# Tuning a minibinder against Helicobacter FliJ

Target, the flagellar protein FliJ from an unclassified Helicobacter: MNTKFDSLLKIKKQELDKCEADMIYNNHLIALKNKEIDILLQDLNQINVPKNGDYWDFKNTQEVKKAFVEEIDKQRNEISRLKDIGKQLQKSHRIAFIEYEKIKYLQDIETKKMISKIKKNESKNLDEVGIMLFKSNKENV

Starting binder, 71 residues: MSRREERRIMYKALRRLMRSIERTIAELIRRLAEAIESGDEDDPEEIEELIEKIAELEEKIDVIDEILAAL

A model of the two together, with the target as the first chain:
Amino acid sequence: MNTKFDSLLKIKKQELDKCEADMIYNNHLIALKNKEIDILLQDLNQINVPKNGDYWDFKNTQEVKKAFVEEIDKQRNEISRLKDIGKQLQKSHRIAFIEYEKIKYLQDIETKKMISKIKKNESKNLDEVGIMLFKSNKENV
Amino acid sequence: MSRREERRIMYKALRRLMRSIERTIAELIRRLAEAIESGDEDDPEEIEELIEKIAELEEKIDVIDEILAAL
Repeated sequence: MNTKFDSLLKIKKQELDKCEADMIYNNHLIALKNKEIDILLQDLNQINVPKNGDYWDFKNTQEVKKAFVEEIDKQRNEISRLKDIGKQLQKSHRIAFIEYEKIKYLQDIETKKMISKIKKNESKNLDEVGIMLFKSNKENV
Repeated sequence: MSRREERRIMYKALRRLMRSIERTIAELIRRLAEAIESGDEDDPEEIEELIEKIAELEEKIDVIDEILAAL
């Protein structure tokens, strides 16, 4: 059943769906970065100075460990940025959800009015037929 | 742990580190492009900071490449 709100509901539904898709994608990115950090941490923990290494082996090992720590820190900072974006998306989603629900409520009210009018007209028509049949039967007697 | 196994562990770890750094560079380049195109020029310091971070990461890739070549 179509109402005057159909086009607006479609637009607001699209806005709500975009917010939800953005939230899902953002959470996916955070999960991928957490997995990457776990792998980098495992790699870092396995790196040791070779027992038979010289001064240059020691220095290279320390530079490698430093590079791992720096990359892990950068990934953690990016996760923090993505979490802030997630909070903003949650706010936008709540607003879009409330706007969609308001218009959906107005459509439901309009639909109920249309159905009530149809039912009222049907009851009225049946009452008129019943009166005519009653009057016809009474006169033929 | 054998020297062969230690070298293999180091090689795999460095390859993973390089891939992580390359992805970070790609992300920073994307953010830099967005900052330039959007016209949100309230943060010229952000653009300079992104350029510096990209250059630092490219330098780290060069160092890691040298270490990999020596393995």

The target site is mostly helical. It offers a hydrophobic patch, including L40, I47, V64, A67 and F68, among acidic residues such as E36, D43, E70, E71 and E78 and the basic K33, K74 and R81. The binder's first helix makes most of the starting contacts, and its second helix adds the rest.

All structures and binding effects here come from computation, not experiment. Each mutant is built from the best design so far, called the parent, and compared with it. Mutations always refer to the binder.

## 1. L57→F/I67→E

In the binder's second helix, L57 rests against target K74 and I67 against target V64. The double mutation appears detrimental to predicted binding.

The mutant cannot be placed reliably on the target, so its contacts are unknown. A charged glutamate may be a poor neighbor for valine, or the phenylalanine may be too bulky.

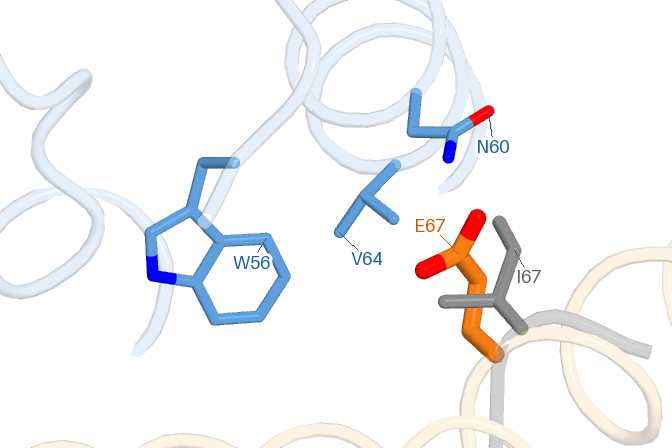
I67→E near target W56, N60 and V64, with the old side chain gray, the new one orange and target residues blue. Only one of the repeated predictions is pictured each time, with dashes for its possible hydrogen bonds; the text follows the consensus of the predictions, so the two can differ.

## 2. L17→F/T24→R

In the first helix, L17 lies against target A67, F68 and E71, while T24 hydrogen-bonds to target E71 and Q75. Relative to the parent, this pair is predicted to be beneficial for binding.

F17 keeps the leucine's contacts and also reaches target L40. R24 trades the hydrogen bonds for a salt bridge with target E71, which binder K60 now engages too. Added positive charge plausibly suits this acidic spot, though the ring could also contribute. This mutant becomes the parent.

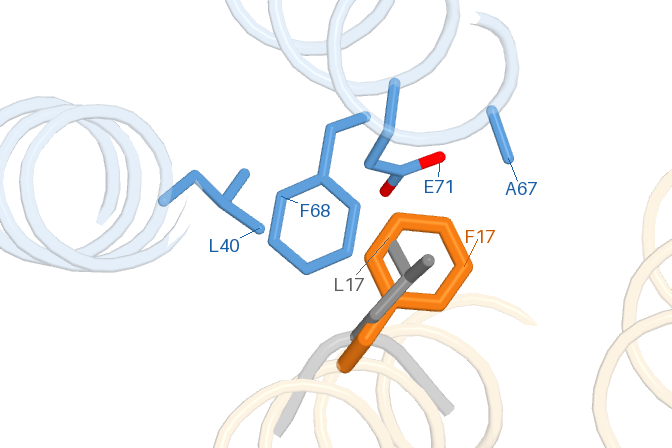
L17→F beside target L40, A67, F68 and E71.

## 3. R3→E/M18→V

Both sit in the first helix, where R3 forms a salt bridge with target D57 and M18 has no lasting target contact. If these mutations are introduced, the predicted verdict is impaired binding.

E3 only grazes target N52, V18 stays out of contact, and binder K60 loses its bridge to target E71. Reversing a charge beside an aspartate is the likelier cause. The parent stays.

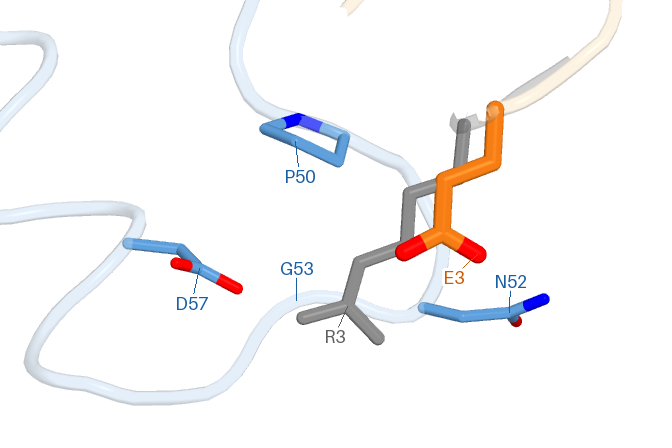
R3→E with target P50, N52, G53 and D57.

## 4. R16→K/E56→A

R16, in the first helix, forms a salt bridge with target D43, and E56, in the second, forms one with target K74. As far as modelled binding goes, the pair is severely detrimental.

No dependable binding mode emerges. Alanine cannot form a salt bridge, and lysine, though still positive, lacks arginine's reach and broad hydrogen-bonding head. Either loss could matter.

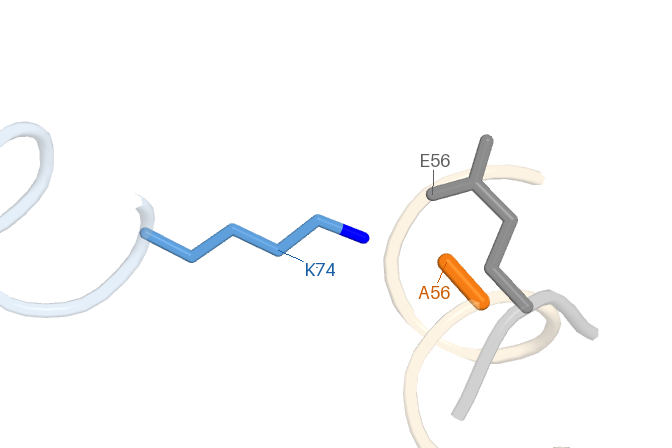
E56→A and target K74, with the mutant laid onto the parent's pose.

## 5. K53→E/E56→D

In the second helix, K53 makes no regular target contact, while its neighbor E56 pairs with target K74. This mutant is predicted to bind more strongly than the parent.

The shorter D56 gives up the bridge, E53 brushes target K74, and binder K60 switches from target E71 to E70. Replacing a positive charge with a negative one near the target's lysine may help. The bridge from position 56 seems dispensable here, which casts suspicion on R16→K in mutant 4. Both mutations are carried forward.

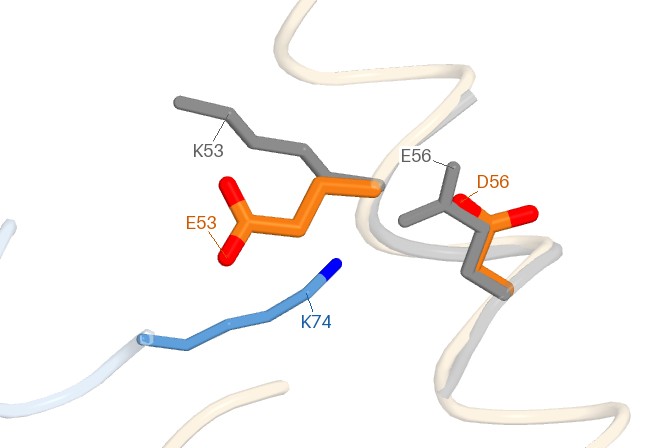
K53→E and E56→D near target K74.

## 6. R16→K/E27→Q/R31→Q

These first-helix residues all make salt bridges: R16 with target D43, E27 with K33, and R31 with E78. R31 also lies against target R81, despite their like charges. The combination appears highly detrimental in the prediction.

The model finds no convincing placement. Glutamine is polar but uncharged, so it cannot sustain either bridge, and the lysine at 16 may compound the loss.

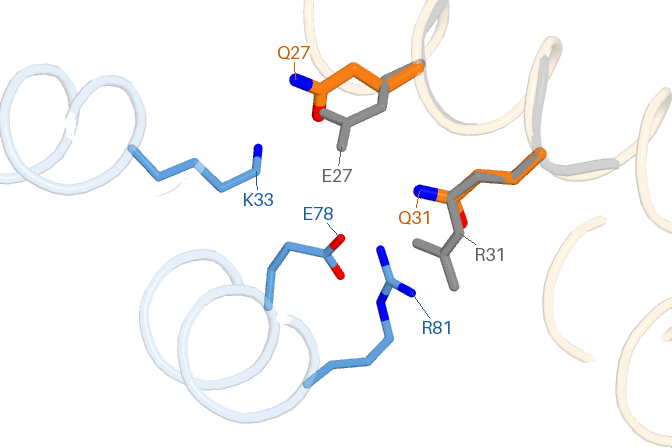
E27→Q and R31→Q with target K33, E78 and R81, the mutant laid onto the parent's pose.

## 7. R3→Q/E6→K

Near the binder's N terminus, R3 and E6 both touch target loop residue P50, and R3 also bridges to target D54 and D57. Relative to the parent, these mutations are likely to be very detrimental to modelled binding.

Neither new residue holds on to the target. Binder R7 also loses its bridge to target D57, and binder A13 and R31 lose packing contacts. The added lysine apparently cannot stand in for the arginine in securing this end of the helix.

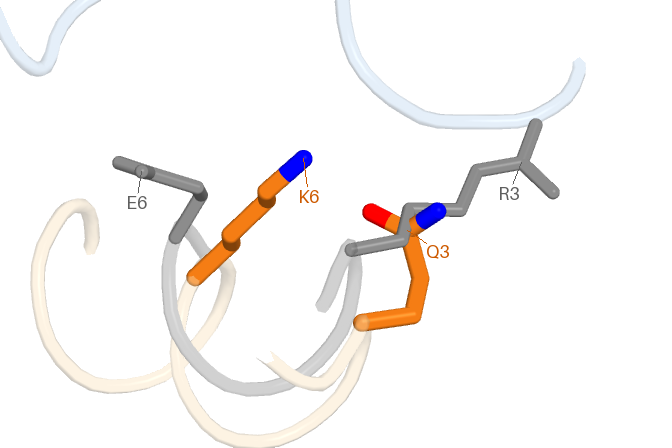
R3→Q and E6→K, with the parent laid onto the new pose and no target residue close enough to draw.

## 8. I9→L/R23→L

In the first helix, I9 touches target Q46 and R23 forms a salt bridge with target E36. With both changed to leucine, the predicted verdict is essentially no change.

L9 keeps its contact, but L23 makes none, and the binder shifts. Binder M10 and L14 gain contact with target I47 while R3 loses its salt bridges. New hydrophobic packing may offset the lost charge pairs. The parent is retained.

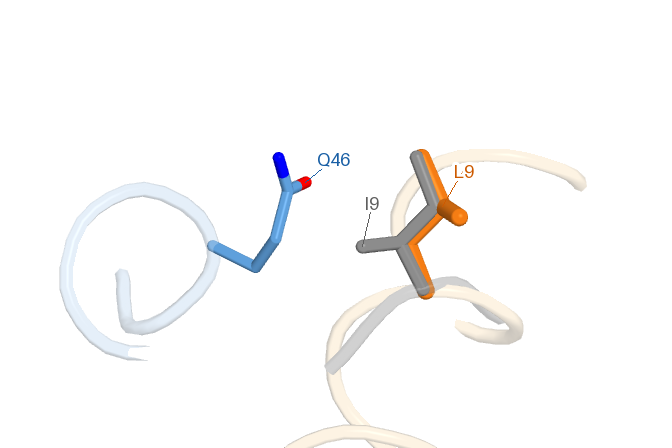
I9→L beside target Q46, with the parent laid onto the new pose.

## 9. R3→I/R16→I/E27→I

Along the first helix, R3 pairs with target D54 and D57, R16 with D43, and E27 with K33. For predicted binding, replacing them all with isoleucine is strongly detrimental.

The mutant's position on the target becomes uncertain. Isoleucine offers these charged partners neither a countercharge nor a hydrogen bond, which probably explains the loss, though no single position can be blamed.

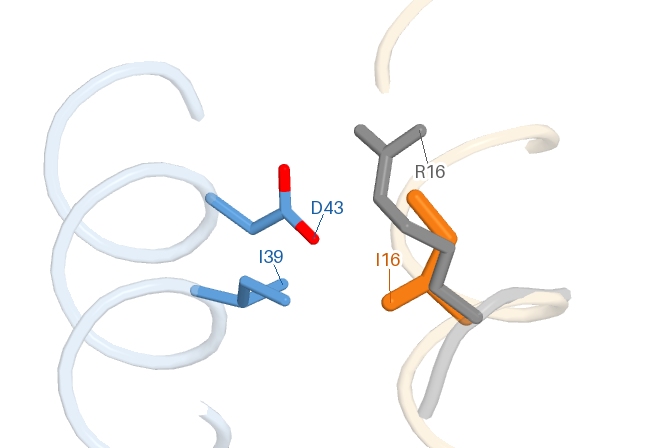
R16→I near target I39 and D43, with the mutant laid onto the parent's pose.

## 10. M10→Q/R31→E

M10 leans on target T61, and R31, further along the first helix, engages target E78 and R81. This mutant is predicted to bind far more weakly than the parent.

The binder moves. Q10 touches target I47 and hydrogen-bonds to the backbone of N48, E31 loses contact, and binder R3 loses its bridges. Target E78 may repel the new glutamate, and glutamine may suit the hydrophobic patch less well than methionine.

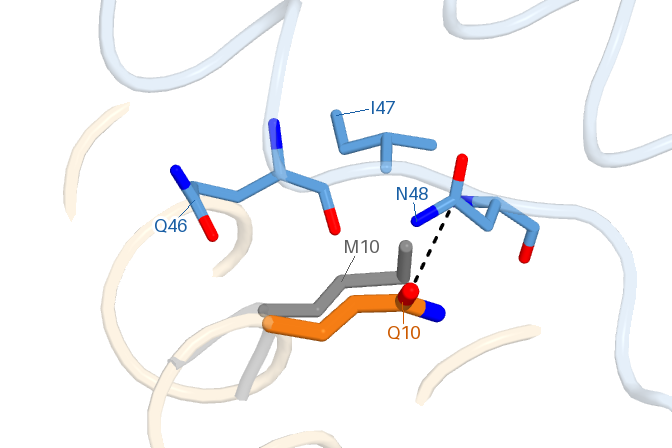
M10→Q with target Q46, I47 and N48, the parent laid onto the new pose.

## 11. F17→L/L57→S/I67→M

Binder F17 contacts target L40, A67, F68 and E71. In the second helix, L57 only skims target E71, and I67 meets target N60 and V64. The triple mutation appears beneficial to predicted binding.

The restored L17 gives up only target L40, S57 makes no lasting contact, and M67 lies against target E63 and V64. Binder M10 now reaches target I47 and V64, and A13 regains F68, although binder R3 and R7 each lose a bridge. Better seating on the hydrophobic patch is a plausible reason, and the ring added in mutant 2 seems unnecessary. This is the new parent.

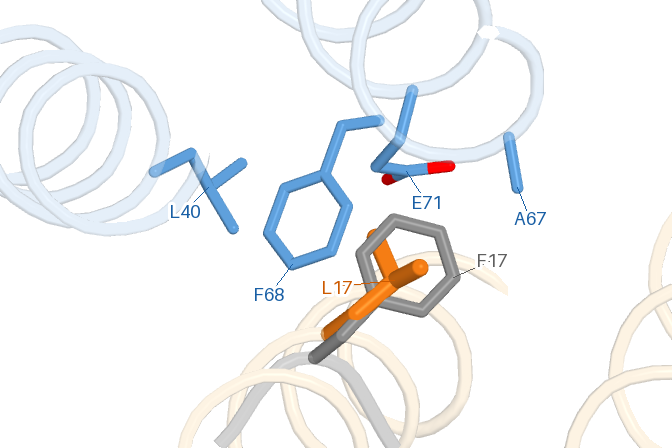
F17→L beside target L40, A67, F68 and E71.

## 12. S20→T/E59→R/E66→N

S20, in the first helix, hydrogen-bonds to target E36 and Q75 and touches L40. E59 and E66, in the second, have no persistent target contacts. Relative to the parent, the set is expected to be neutral for binding.

T20 loses the hydrogen bonds and rests against target E71 instead, perhaps a fair exchange. R59 and N66 remain out of contact. None of these mutations is kept.

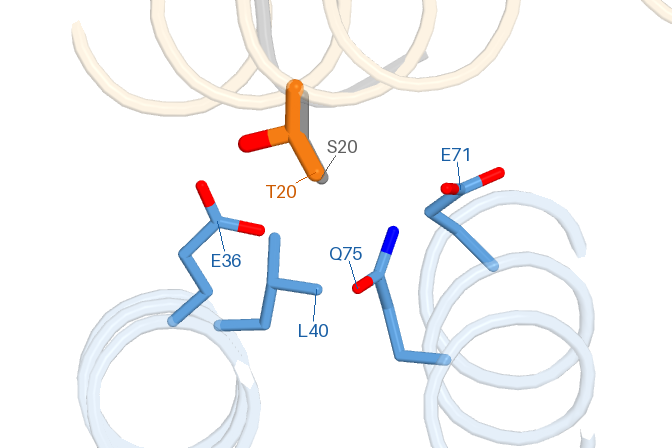
S20→T among target E36, L40, E71 and Q75.

## 13. E45→R/E66→N

Neither of these second-helix glutamates engages the target. If both are replaced, the computed verdict is little or no change in binding.

The new residues find no partners either, suggesting that extra positive charge does little away from the interface, even with an acidic site.

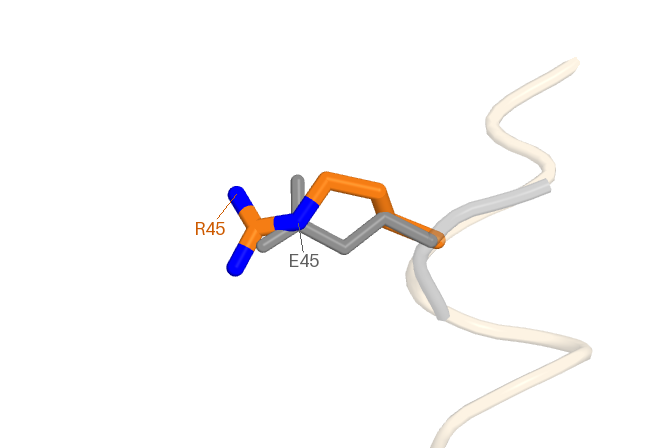
E45→R, with no target residue close enough to draw.

## 14. A13→W/R16→K

In the first helix, the small A13 fits against target D43 and F68, and R16 bridges to the same aspartate. As far as predicted binding goes, this pair is deeply detrimental.

No trustworthy complex is obtained. Tryptophan probably overfills the space that alanine occupies, but R16→K has also accompanied earlier large losses, so the blame cannot be divided.

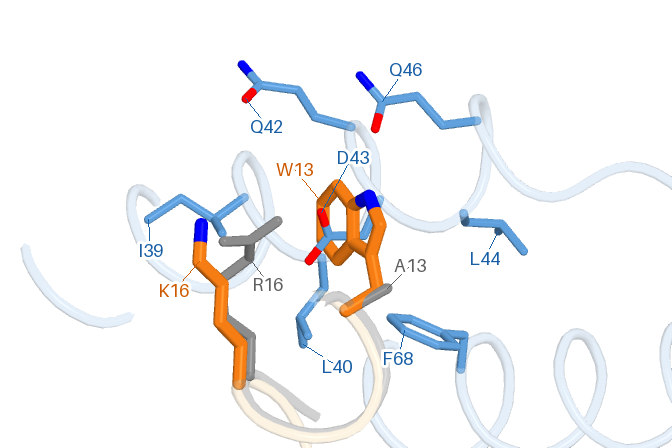
A13→W and R16→K near target I39, L40, D43 and F68, with the mutant laid onto the parent's pose.

## 15. R3→E/R31→E

At opposite ends of the interface, R3 touches target P50 and R31 engages target E78 and R81. This mutant is expected to bind more weakly than the parent.

Both glutamates lose contact, and a new hydrogen bond from binder S20 to target E71 does not make up for it. As in mutants 3 and 10, negative charge seems ill suited to positions near target carboxylates.

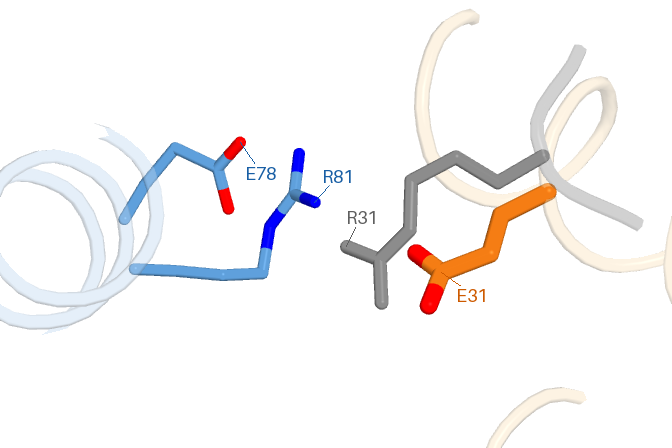
R31→E with target E78 and R81.

## 16. V63→A/A70→R

V63 and A70 lie toward the end of the second helix, without stable target contacts. Changing them appears inconsequential for modelled binding.

A63 stays out of contact, while R70 forms a salt bridge with target E63. An exposed bridge at the rim may gain little over contact with water. The parent stays.

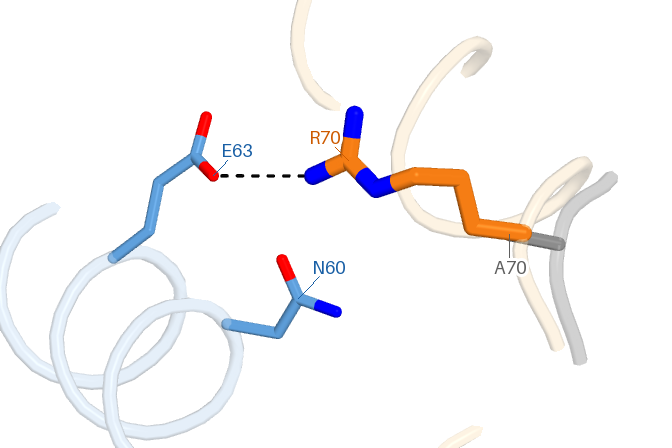
A70→R near target N60 and E63.

## 17. E52→A/E59→R

These second-helix glutamates make no sustained contact with the target. Relative to the parent, their replacement is likely neutral in the binding prediction.

A52 and R59 remain unengaged too, which probably explains why their charge matters so little.

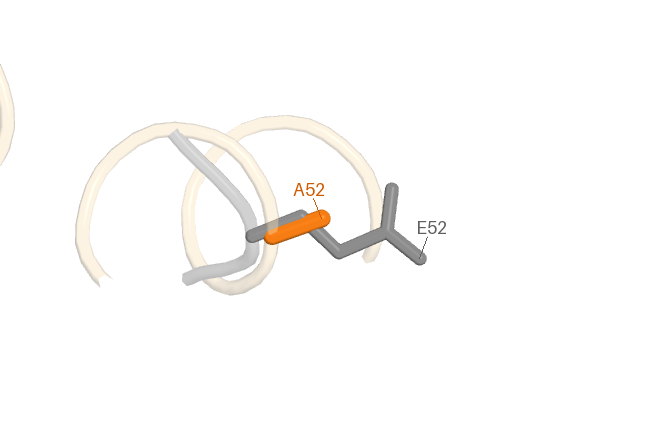
E52→A, with no target residue near enough to show.

## 18. S20→T/K60→A

Binder S20 hydrogen-bonds to target E36 and Q75, and K60, in the second helix, bridges to target E70. With both mutations introduced, the predicted verdict is about the same binding.

T20 again settles against target E71, A60 makes no contact, and binder R16 gains a contact with target I39. The bridge from position 60 therefore looks optional. The parent is unchanged.

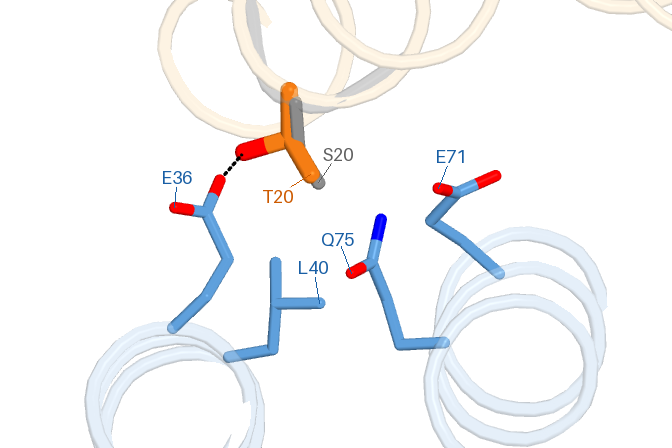
S20→T with target E36, L40, E71 and Q75.

## 19. I36→A/D56→K/E66→N

Binder I36, in the first helix, and D56 and E66, in the second, all lack regular target contacts. This mutant is predicted to bind about as strongly as the parent.

None of the replacements engages the target. Even charge reversal at 56 is tolerated, presumably because that position no longer pairs with target K74.

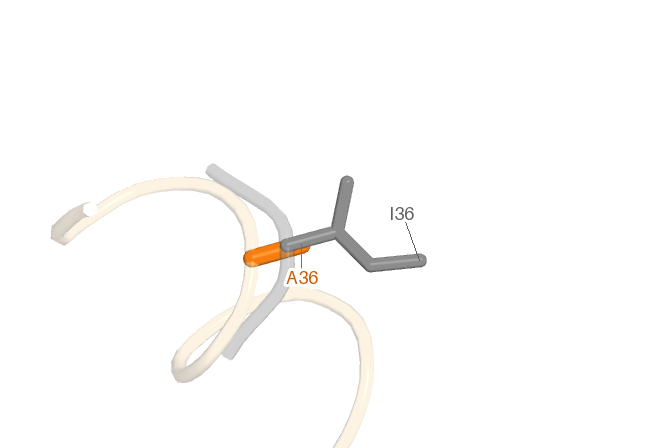
I36→A, with no target residue within drawing distance.

## What the predictions favor

The best design overall is mutant 11: MSRREERRIMYKALRRLMRSIERRIAELIRRLAEAIESGDEDDPEEIEELIEEIADSEEKIDVIDEMLAAL

It differs from the start by T24→R/K53→E/E56→D/L57→S/I67→M. Its interface is modelled with confidence, and its predicted binding is far better than the start's.

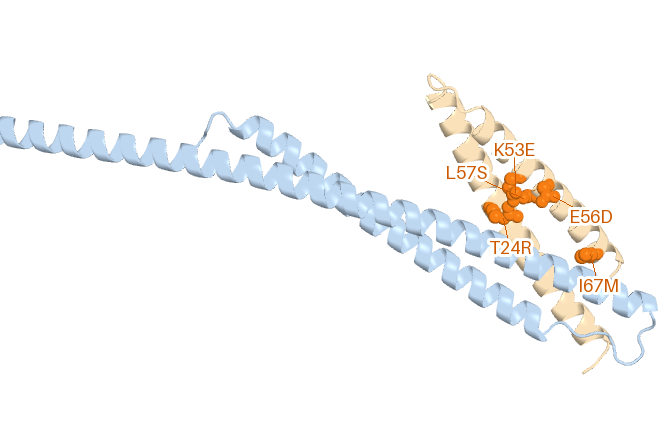
The final complex, with the target pale blue, the binder pale orange and side chains that differ from the start as orange spheres.

Because the mutations came in groups, the preference at each position is an inference. The predictions favor a hydrophobic center, with binder M10, L14, L17 and M67 covering target I47, V64, A67 and F68, and a small residue at binder position 13.

Around that center, they favor complementary charges. Binder R16 meets target D43, R24 meets E71, R31 meets E78, E27 meets K33, and E53 meets K74. Arginine 16 deserves particular care, since every mutant that replaces it, even with lysine, loses a reliable binding mode. Arginine is also favored at binder position 3, by the target's P50 loop.

Changes to avoid are glutamate at binder positions 3 and 31, and probably bulk at 13, a polar residue at 10 or an acid at 67. Binder position 20 tolerates serine or threonine, and the bridges from binder R23 and K60 look expendable. Changing residues that make no target contact generally leaves predicted binding where it is, unless they lie near a charged partner, as position 53 does.